# Point mutants of a nanobody against a ProQ/FinO domain-containing protein

Target, a ProQ/FinO domain-containing protein from Enterobacteriaceae: MGRKTRSNRYKKIIQALSDRYPAAFSLTPYKVLPLHDGIYDEIFHDLGRIPPEYKKRIAFAVWWHRNRTSYLRAIAFGEHYRNLAGNRLERPSVESMRQARDELIRRGEWSKRMEKLHKVNTGRKNAANR

Starting nanobody (VHH): QVQLQESGGGLVQPGGSLRLSCAASGFTFSEQSMSWVRQAPGEGREWVSSIYFRGSETYYDDSVKGRFTIARDNVKNTLYLLMDSLKSDDTAVYYCTTGLFLGGGFIDLGVWGQGTQVTVSS

Predicted starting complex, target first:
Amino acid sequence: MGRKTRSNRYKKIIQALSDRYPAAFSLTPYKVLPLHDGIYDEIFHDLGRIPPEYKKRIAFAVWWHRNRTSYLRAIAFGEHYRNLAGNRLERPSVESMRQARDELIRRGEWSKRMEKLHKVNTGRKNAANR
Amino acid sequence: QVQLQESGGGLVQPGGSLRLSCAASGFTFSEQSMSWVRQAPGEGREWVSSIYFRGSETYYDDSVKGRFTIARDNVKNTLYLLMDSLKSDDTAVYYCTTGLFLGGGFIDLGVWGQGTQVTVSS
Repeated sequence: MGRKTRSNRYKKIIQALSDRYPAAFSLTPYKVLPLHDGIYDEIFHDLGRIPPEYKKRIAFAVWWHRNRTSYLRAIAFGEHYRNLAGNRLERPSVESMRQARDELIRRGEWSKRMEKLHKVNTGRKNAANR
Repeated sequence: QVQLQESGGGLVQPGGSLRLSCAASGFTFSEQSMSWVRQAPGEGREWVSSIYFRGSETYYDDSVKGRFTIARDNVKNTLYLLMDSLKSDDTAVYYCTTGLFLGGGFIDLGVWGQGTQVTVSS
């Protein structure tokens, strides 16, 4: 299966997840939010028993979603992690924010305006950690 | 390009200790839960341990619980497996991977290192 066909399948799965869990998932870039690391367990607990193949497809789609440019942008700017219900958890670590920026730079998806905002947001995060 | 490179394997006597390292590059390591998986000769892959990226929650297969410790350094982009009280049954190639252990099973997400050999022999 080709790369574009696989991406289209992942988009369909993320759309279905966003229909069911609109507080946690969106395909719309500016609505994309960080997800906590327990999100897989929450999804599968809520869905109940499903065939292992579907479980694997959902896990791949969520992994794909977490690697989207819009997702990395949300991490780089320190948006709060969400659980499946949409509750705000802590912000990403300063190290996670920096690594997301570095990946966005590598992709050619980083601007001077984004750098200014990133510096402000990492400064706030450092102060909040006191 | 996503890369995972394991090191630190070797020959050790029963009861001995080793520390495995996994150097990661090409992705946001601090946002990635990580796992160790091993494969003995003629056997399938066996999940060993996982560590989450938030709060660093850790999980272990029963066969290694109490003897192995998984750890991570998000600044150095390095995953570790500290192995104590090694037994001959621990002889295997050890891989670091982005695969996830979810309730009831391991899900292979397709990113693996090349592995490091651990041999425990009397």

The site combined helical target residues, including Y40, F44, F60, W63, S96 and Q99, with the loop residues H36, D37, Y81 and E90. In the starting model, the binder's CDR1 lay against target Y81, S96 and Q99, CDR2 covered the acidic area around target D37, and CDR3 met the aromatic helical surface. Numbering is sequential along each chain and follows no antibody scheme.

All structures and binding outcomes were computed, and none was measured. Each mutant was made from, and compared with, the best design so far, called the reference.

## 1. E31L

Adding E31L to the binder was predicted to weaken binding. In CDR1, E31 had hydrogen-bonded to target Y81 and S96 and rested against I75. The mutant could not be placed reliably, but leucine has no polar tip, so the loss of those bonds was a plausible cause.

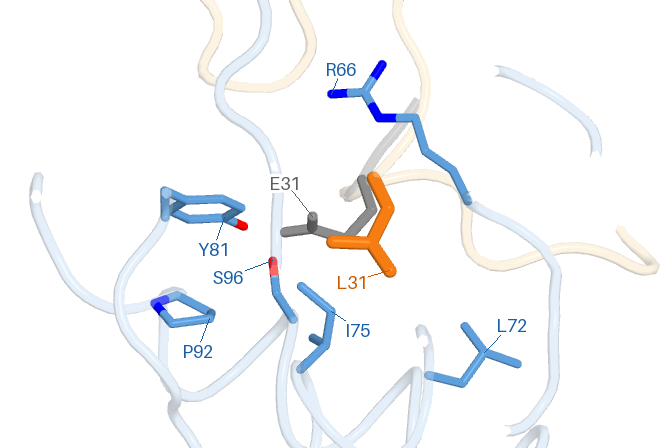
E31L, with the old side chain in gray, the new one in orange and target residues including I75, Y81 and S96 in blue. Only one of the repeated predictions is pictured each time, with dashes for its possible hydrogen bonds; only those that persist from model to model count as bonds in the text.

## 2. F29H

Next to the reference, the F29H mutant was predicted to bind far worse. F29, in CDR1, had engaged target Q99 only through a backbone hydrogen bond, and the mutant's pose was uncertain. The contacts did not explain the loss, though the phenyl ring may have supported the loop's shape.

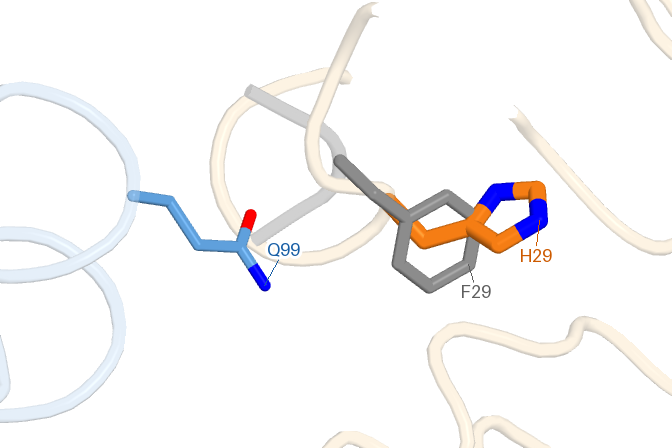
F29H overlaid on the reference pose, beside target Q99.

## 3. F53Y

With F53Y in the binder, computed binding fell sharply. The CDR2 phenylalanine had lain against target D37, R66 and Y81. No dependable pose emerged for tyrosine, whose extra hydroxyl may have lacked room or a hydrogen-bonding partner.

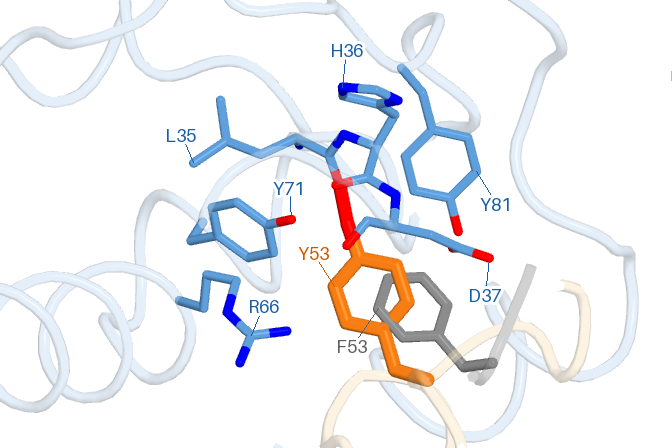
F53Y among target residues including D37, R66 and Y81.

## 4. G105I

Introducing G105I was expected to make binding much tighter, and this mutant became the reference. The CDR3 glycine had made no lasting target contact, and isoleucine only grazed target K55. So light a contact did not account for the gain. A branched side chain may instead have restrained a flexible loop in a useful shape.

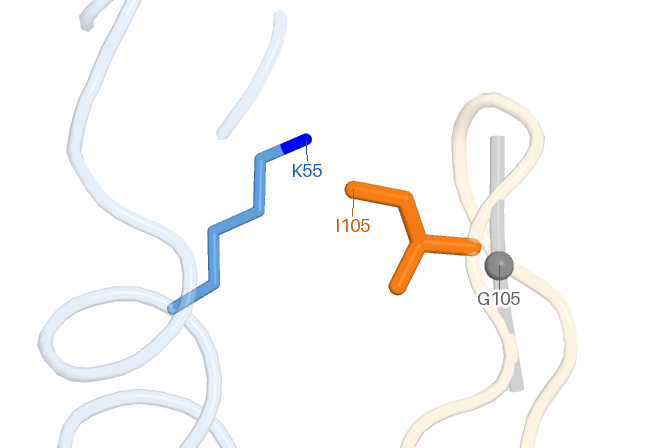
G105I beside target K55.

## 5. E31D

Compared with the new reference, the E31D mutant had much poorer predicted binding. Its placement was unreliable. Aspartate kept the charge but was one methylene shorter, suggesting that the CDR1 side chain needed its full reach to bond with both target Y81 and S96.

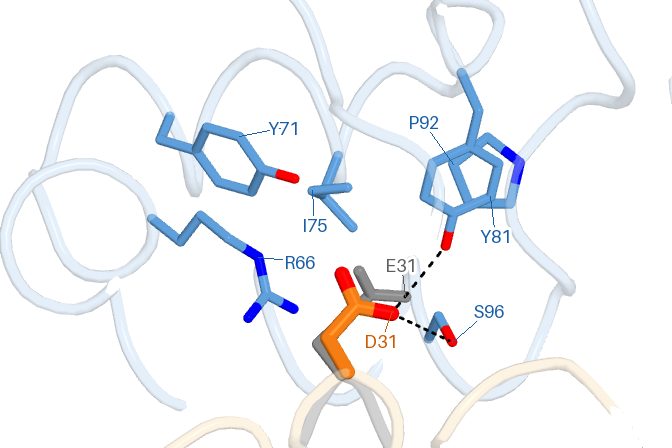
E31D with target residues including R66, Y81 and S96.

## 6. F29K

When F29K was made, modelled binding dropped steeply. No trustworthy pose showed whether the backbone bond to target Q99 survived. That bond required no particular side chain, so the charged, flexible lysine may have acted indirectly, by removing hydrophobic support from CDR1.

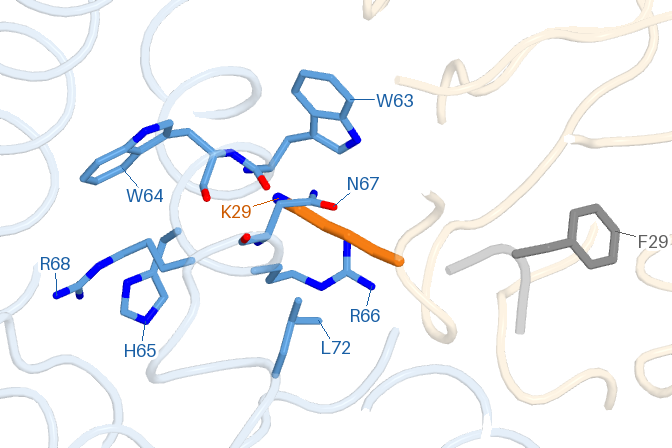
F29K overlaid on the reference pose, with target residues including W63, R66 and N67.

## 7. Y52G

Adding Y52G was predicted to make binding far weaker. The CDR2 tyrosine had packed against target D37 and hydrogen-bonded to target D41, whereas glycine scarcely reached D37. Binder R54 also lost its packing on that aspartate, and binder E57 now lay close to it. The mutation thus appeared to trade favorable contacts for repulsion between like charges.

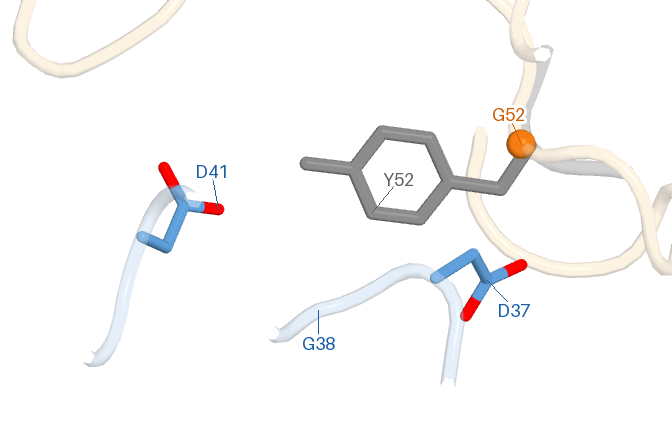
Y52G with target D37, G38 and D41.

## 8. F53D

Against the reference, the F53D mutant was computed to bind much worse. It gave no reliable pose. Aspartate probably could not replace the CDR2 ring's packing against target D37, R66 and Y81, and its charge may have been repelled by D37.

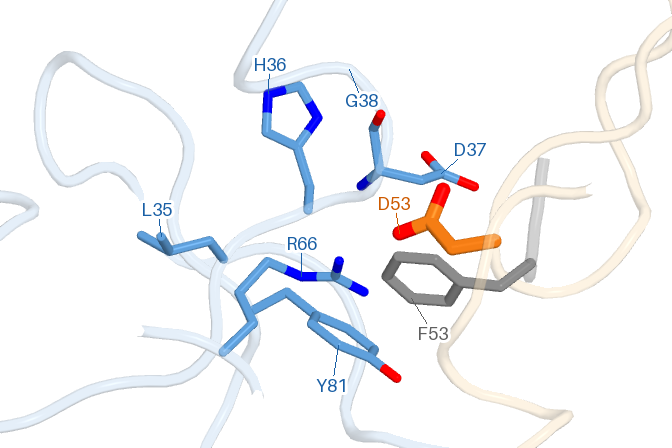
F53D overlaid on the reference pose, with target residues including D37, R66 and Y81.

## 9. E31S

With E31S in place, predicted binding went down markedly. The mutant's contacts could not be assigned with confidence. Serine can form hydrogen bonds, but it was probably too short to bridge target Y81 and S96 or to cover I75 as glutamate had.

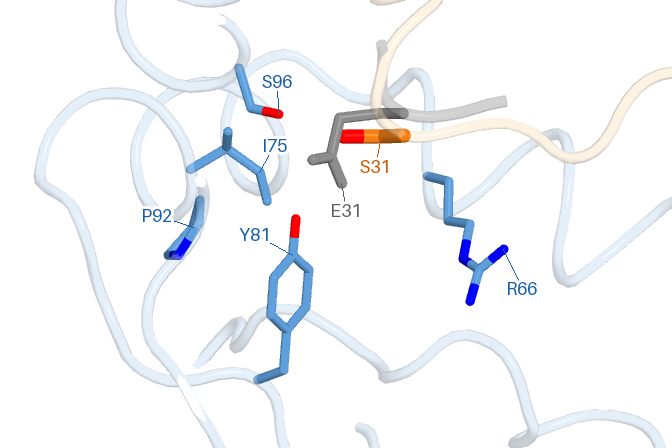
E31S with target residues including I75, Y81 and S96.

## 10. S30A

Introducing S30A was predicted to tighten binding greatly, and it was carried forward with G105I. This CDR1 position gave up its side-chain hydrogen bonds to target S96 and Q99 but kept the backbone bonds to both, and alanine packed against target E95 as well as S96. Elsewhere, binder G103 gained a backbone hydrogen bond to target K55, while binder L100 lost its packing on target Y40. A methyl group may have fitted this helical surface better than a hydroxyl that had to shed water.

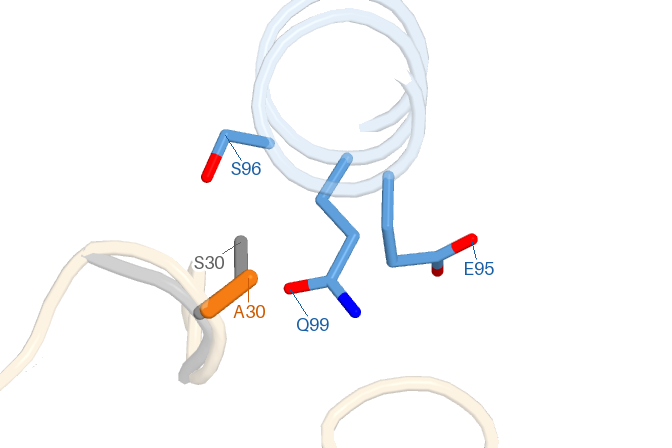
S30A with target E95, S96 and Q99.

## 11. D108I

Next to the updated reference, the D108I mutant was expected to bind far worse. D108, in CDR3, had only brushed target F60, and the mutant could not be positioned with confidence. The contacts left the result unexplained, although a role for aspartate in shaping the loop was possible.

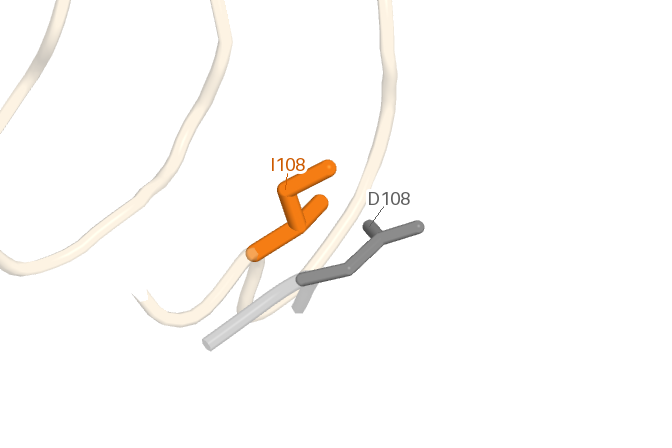
D108I overlaid on the reference pose, with no target residue near enough to be drawn.

## 12. E31D in the S30A background

When E31D was made in this binder, computed binding fell steeply. Aspartate kept the hydrogen bond to target Y81 and gained a salt bridge and a backbone bond with target R66, while binder L100 regained contact with target Y40. However, the hydrogen bond to target S96 and the packing against I75 and Y81 were lost. The new charge pair apparently could not make up for the shorter reach.

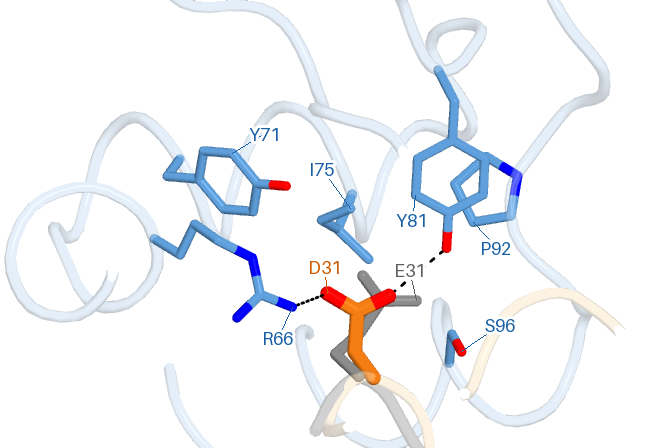
E31D with target residues including R66, I75, Y81 and S96.

## 13. A30H

Adding A30H was expected to weaken binding severely. Alanine had sat against target E95 and S96, with backbone bonds to S96 and Q99. The mutant's pose was unresolved, but a bulky imidazole plausibly prevented CDR1 from approaching the helix so closely.

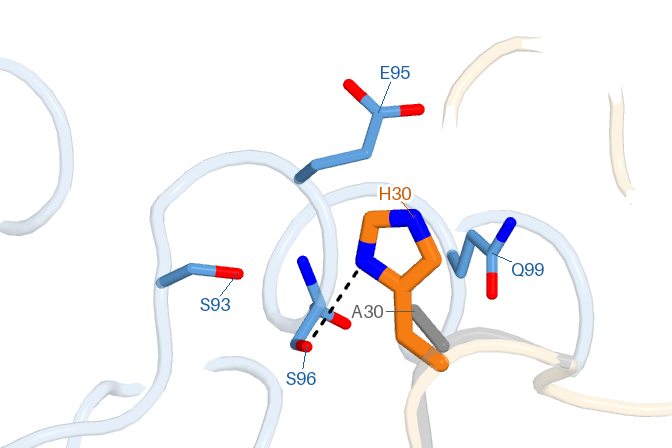
A30H with target S93, E95, S96 and Q99.

## 14. E31F

Relative to the reference, the E31F mutant had far worse modelled binding. The ring packed against target L72, I75, S96 and A100, but the hydrogen bonds to Y81 and S96 disappeared and the binder shifted. Binder T28 moved from target Q99 to N67, binder F29 lost its backbone bond to Q99, and binder A30 left target E95. The hydrophobic contact seemed to come at the cost of CDR1's alignment.

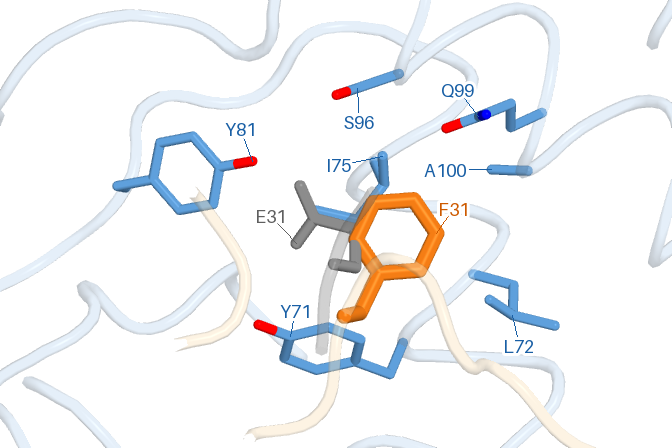
E31F with target residues including L72, I75, S96 and A100.

## 15. R54L

With R54L in the binder, predicted binding dropped sharply. The CDR2 arginine had formed salt bridges with target D37 and E90, hydrogen-bonded to H36 and leaned on Y81. Leucine gave no credible pose, probably because a neutral side chain could not complement these acidic loops.

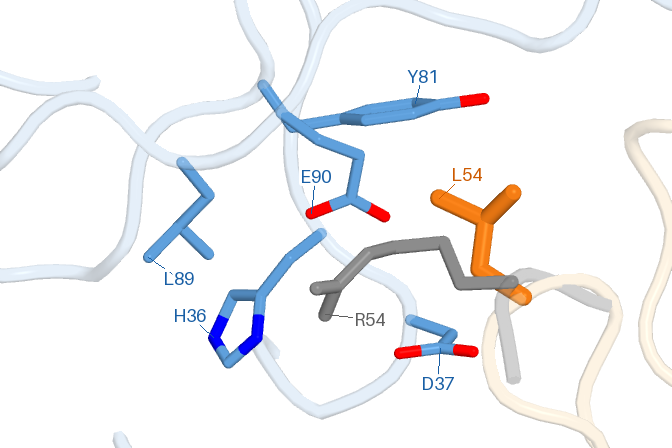
R54L overlaid on the reference pose, with target residues including H36, D37 and E90.

## 16. L109F

Introducing L109F was predicted to make binding tighter, and it joined S30A and G105I in the reference. Phenylalanine kept the CDR3 leucine's contacts with target A59, F60 and W63 and also reached Y40, although binder I107 lost its packing on target K56. The larger ring probably filled this aromatic patch more completely.

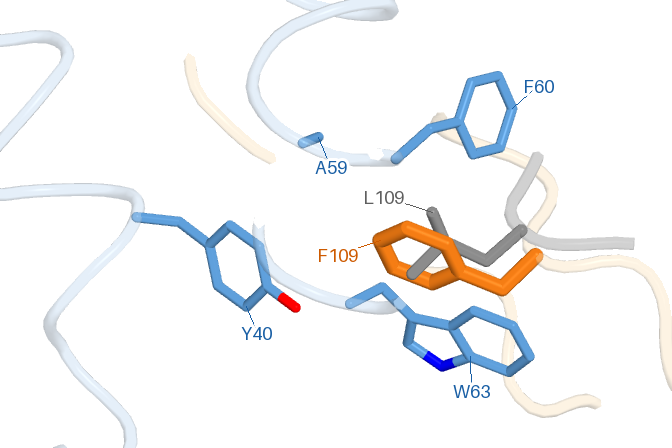
L109F with target Y40, A59, F60 and W63.

## 17. E31Q

Next to this reference, the E31Q mutant was predicted to bind about equally well, and E31 was retained. Glutamine preserved the hydrogen bonds to target Y81 and S96 and the packing against I75. Backbone bonds from binder positions 30, 31 and 53 to target S96, R66 and D37, respectively, were lost, as was binder A30's contact with target E95. Length and a polar tip therefore seemed to matter more than charge.

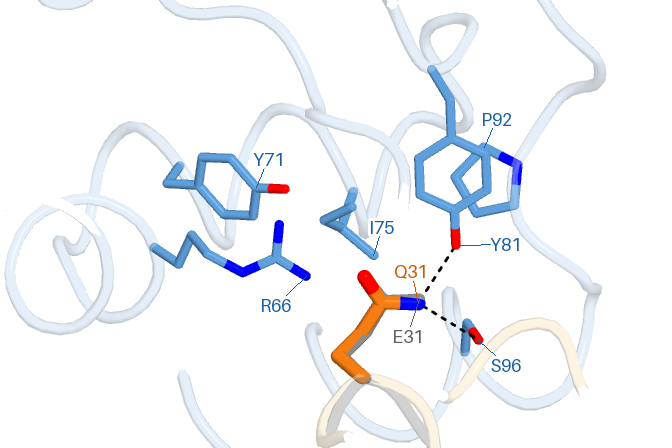
E31Q with target residues including I75, Y81 and S96.

## 18. L102Y

When L102Y was made, computed binding went down. Both leucine and tyrosine at this CDR3 position lay against target Y40 and F44, so the contacts offered no explanation. The larger, more polar side chain may have suited that surface less well.

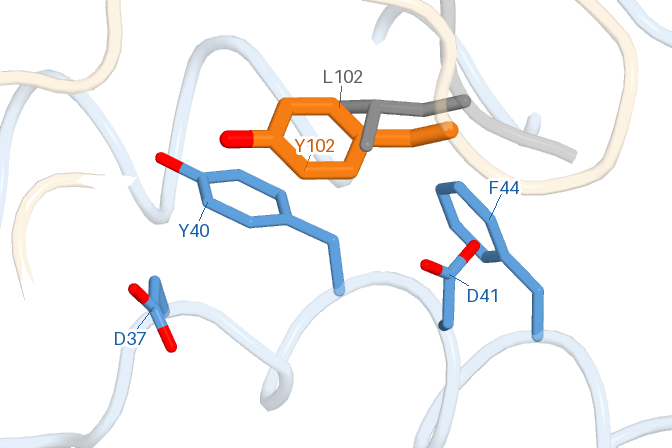
L102Y with target D37, Y40, D41 and F44.

## Final design and target preferences

The best design carried S30A, G105I and L109F. It was predicted to bind far better than the starting nanobody, and its interface was modelled with confidence.

Final sequence: QVQLQESGGGLVQPGGSLRLSCAASGFTFAEQSMSWVRQAPGEGREWVSSIYFRGSETYYDDSVKGRFTIARDNVKNTLYLLMDSLKSDDTAVYYCTTGLFLGGIFIDFGVWGQGTQVTVSS

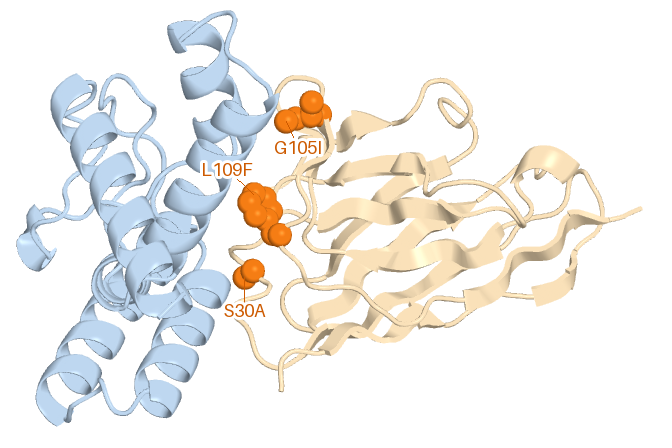
The final complex, with the target in pale blue, the binder in pale orange and the side chains changed by S30A, G105I and L109F as orange spheres.

In CDR1, the predictions favored phenylalanine at 29, a small alanine at 30 against target E95 and S96, and glutamate or glutamine at 31 to reach target Y81 and S96. In CDR2, they favored Y52 bonding to target D41, F53 against target R66 and Y81, and a positive R54 pairing with target D37 and E90.

In CDR3, they favored hydrophobic side chains along the target's helices. In the final model, binder L102 covered target Y40 and F44, and binder I105 rested on target P52, K55 and K56. Binder F109 occupied the patch formed by target Y40, A59, F60 and W63, part of which was shared with binder I107, a position that was not varied.

The predictions argued against histidine or lysine at binder position 29, bulk at 30, and short or nonpolar side chains at 31. They also disfavored removing the ring at 52, adding polarity at 53, placing tyrosine at 102, and replacing R54 or D108 with an aliphatic residue.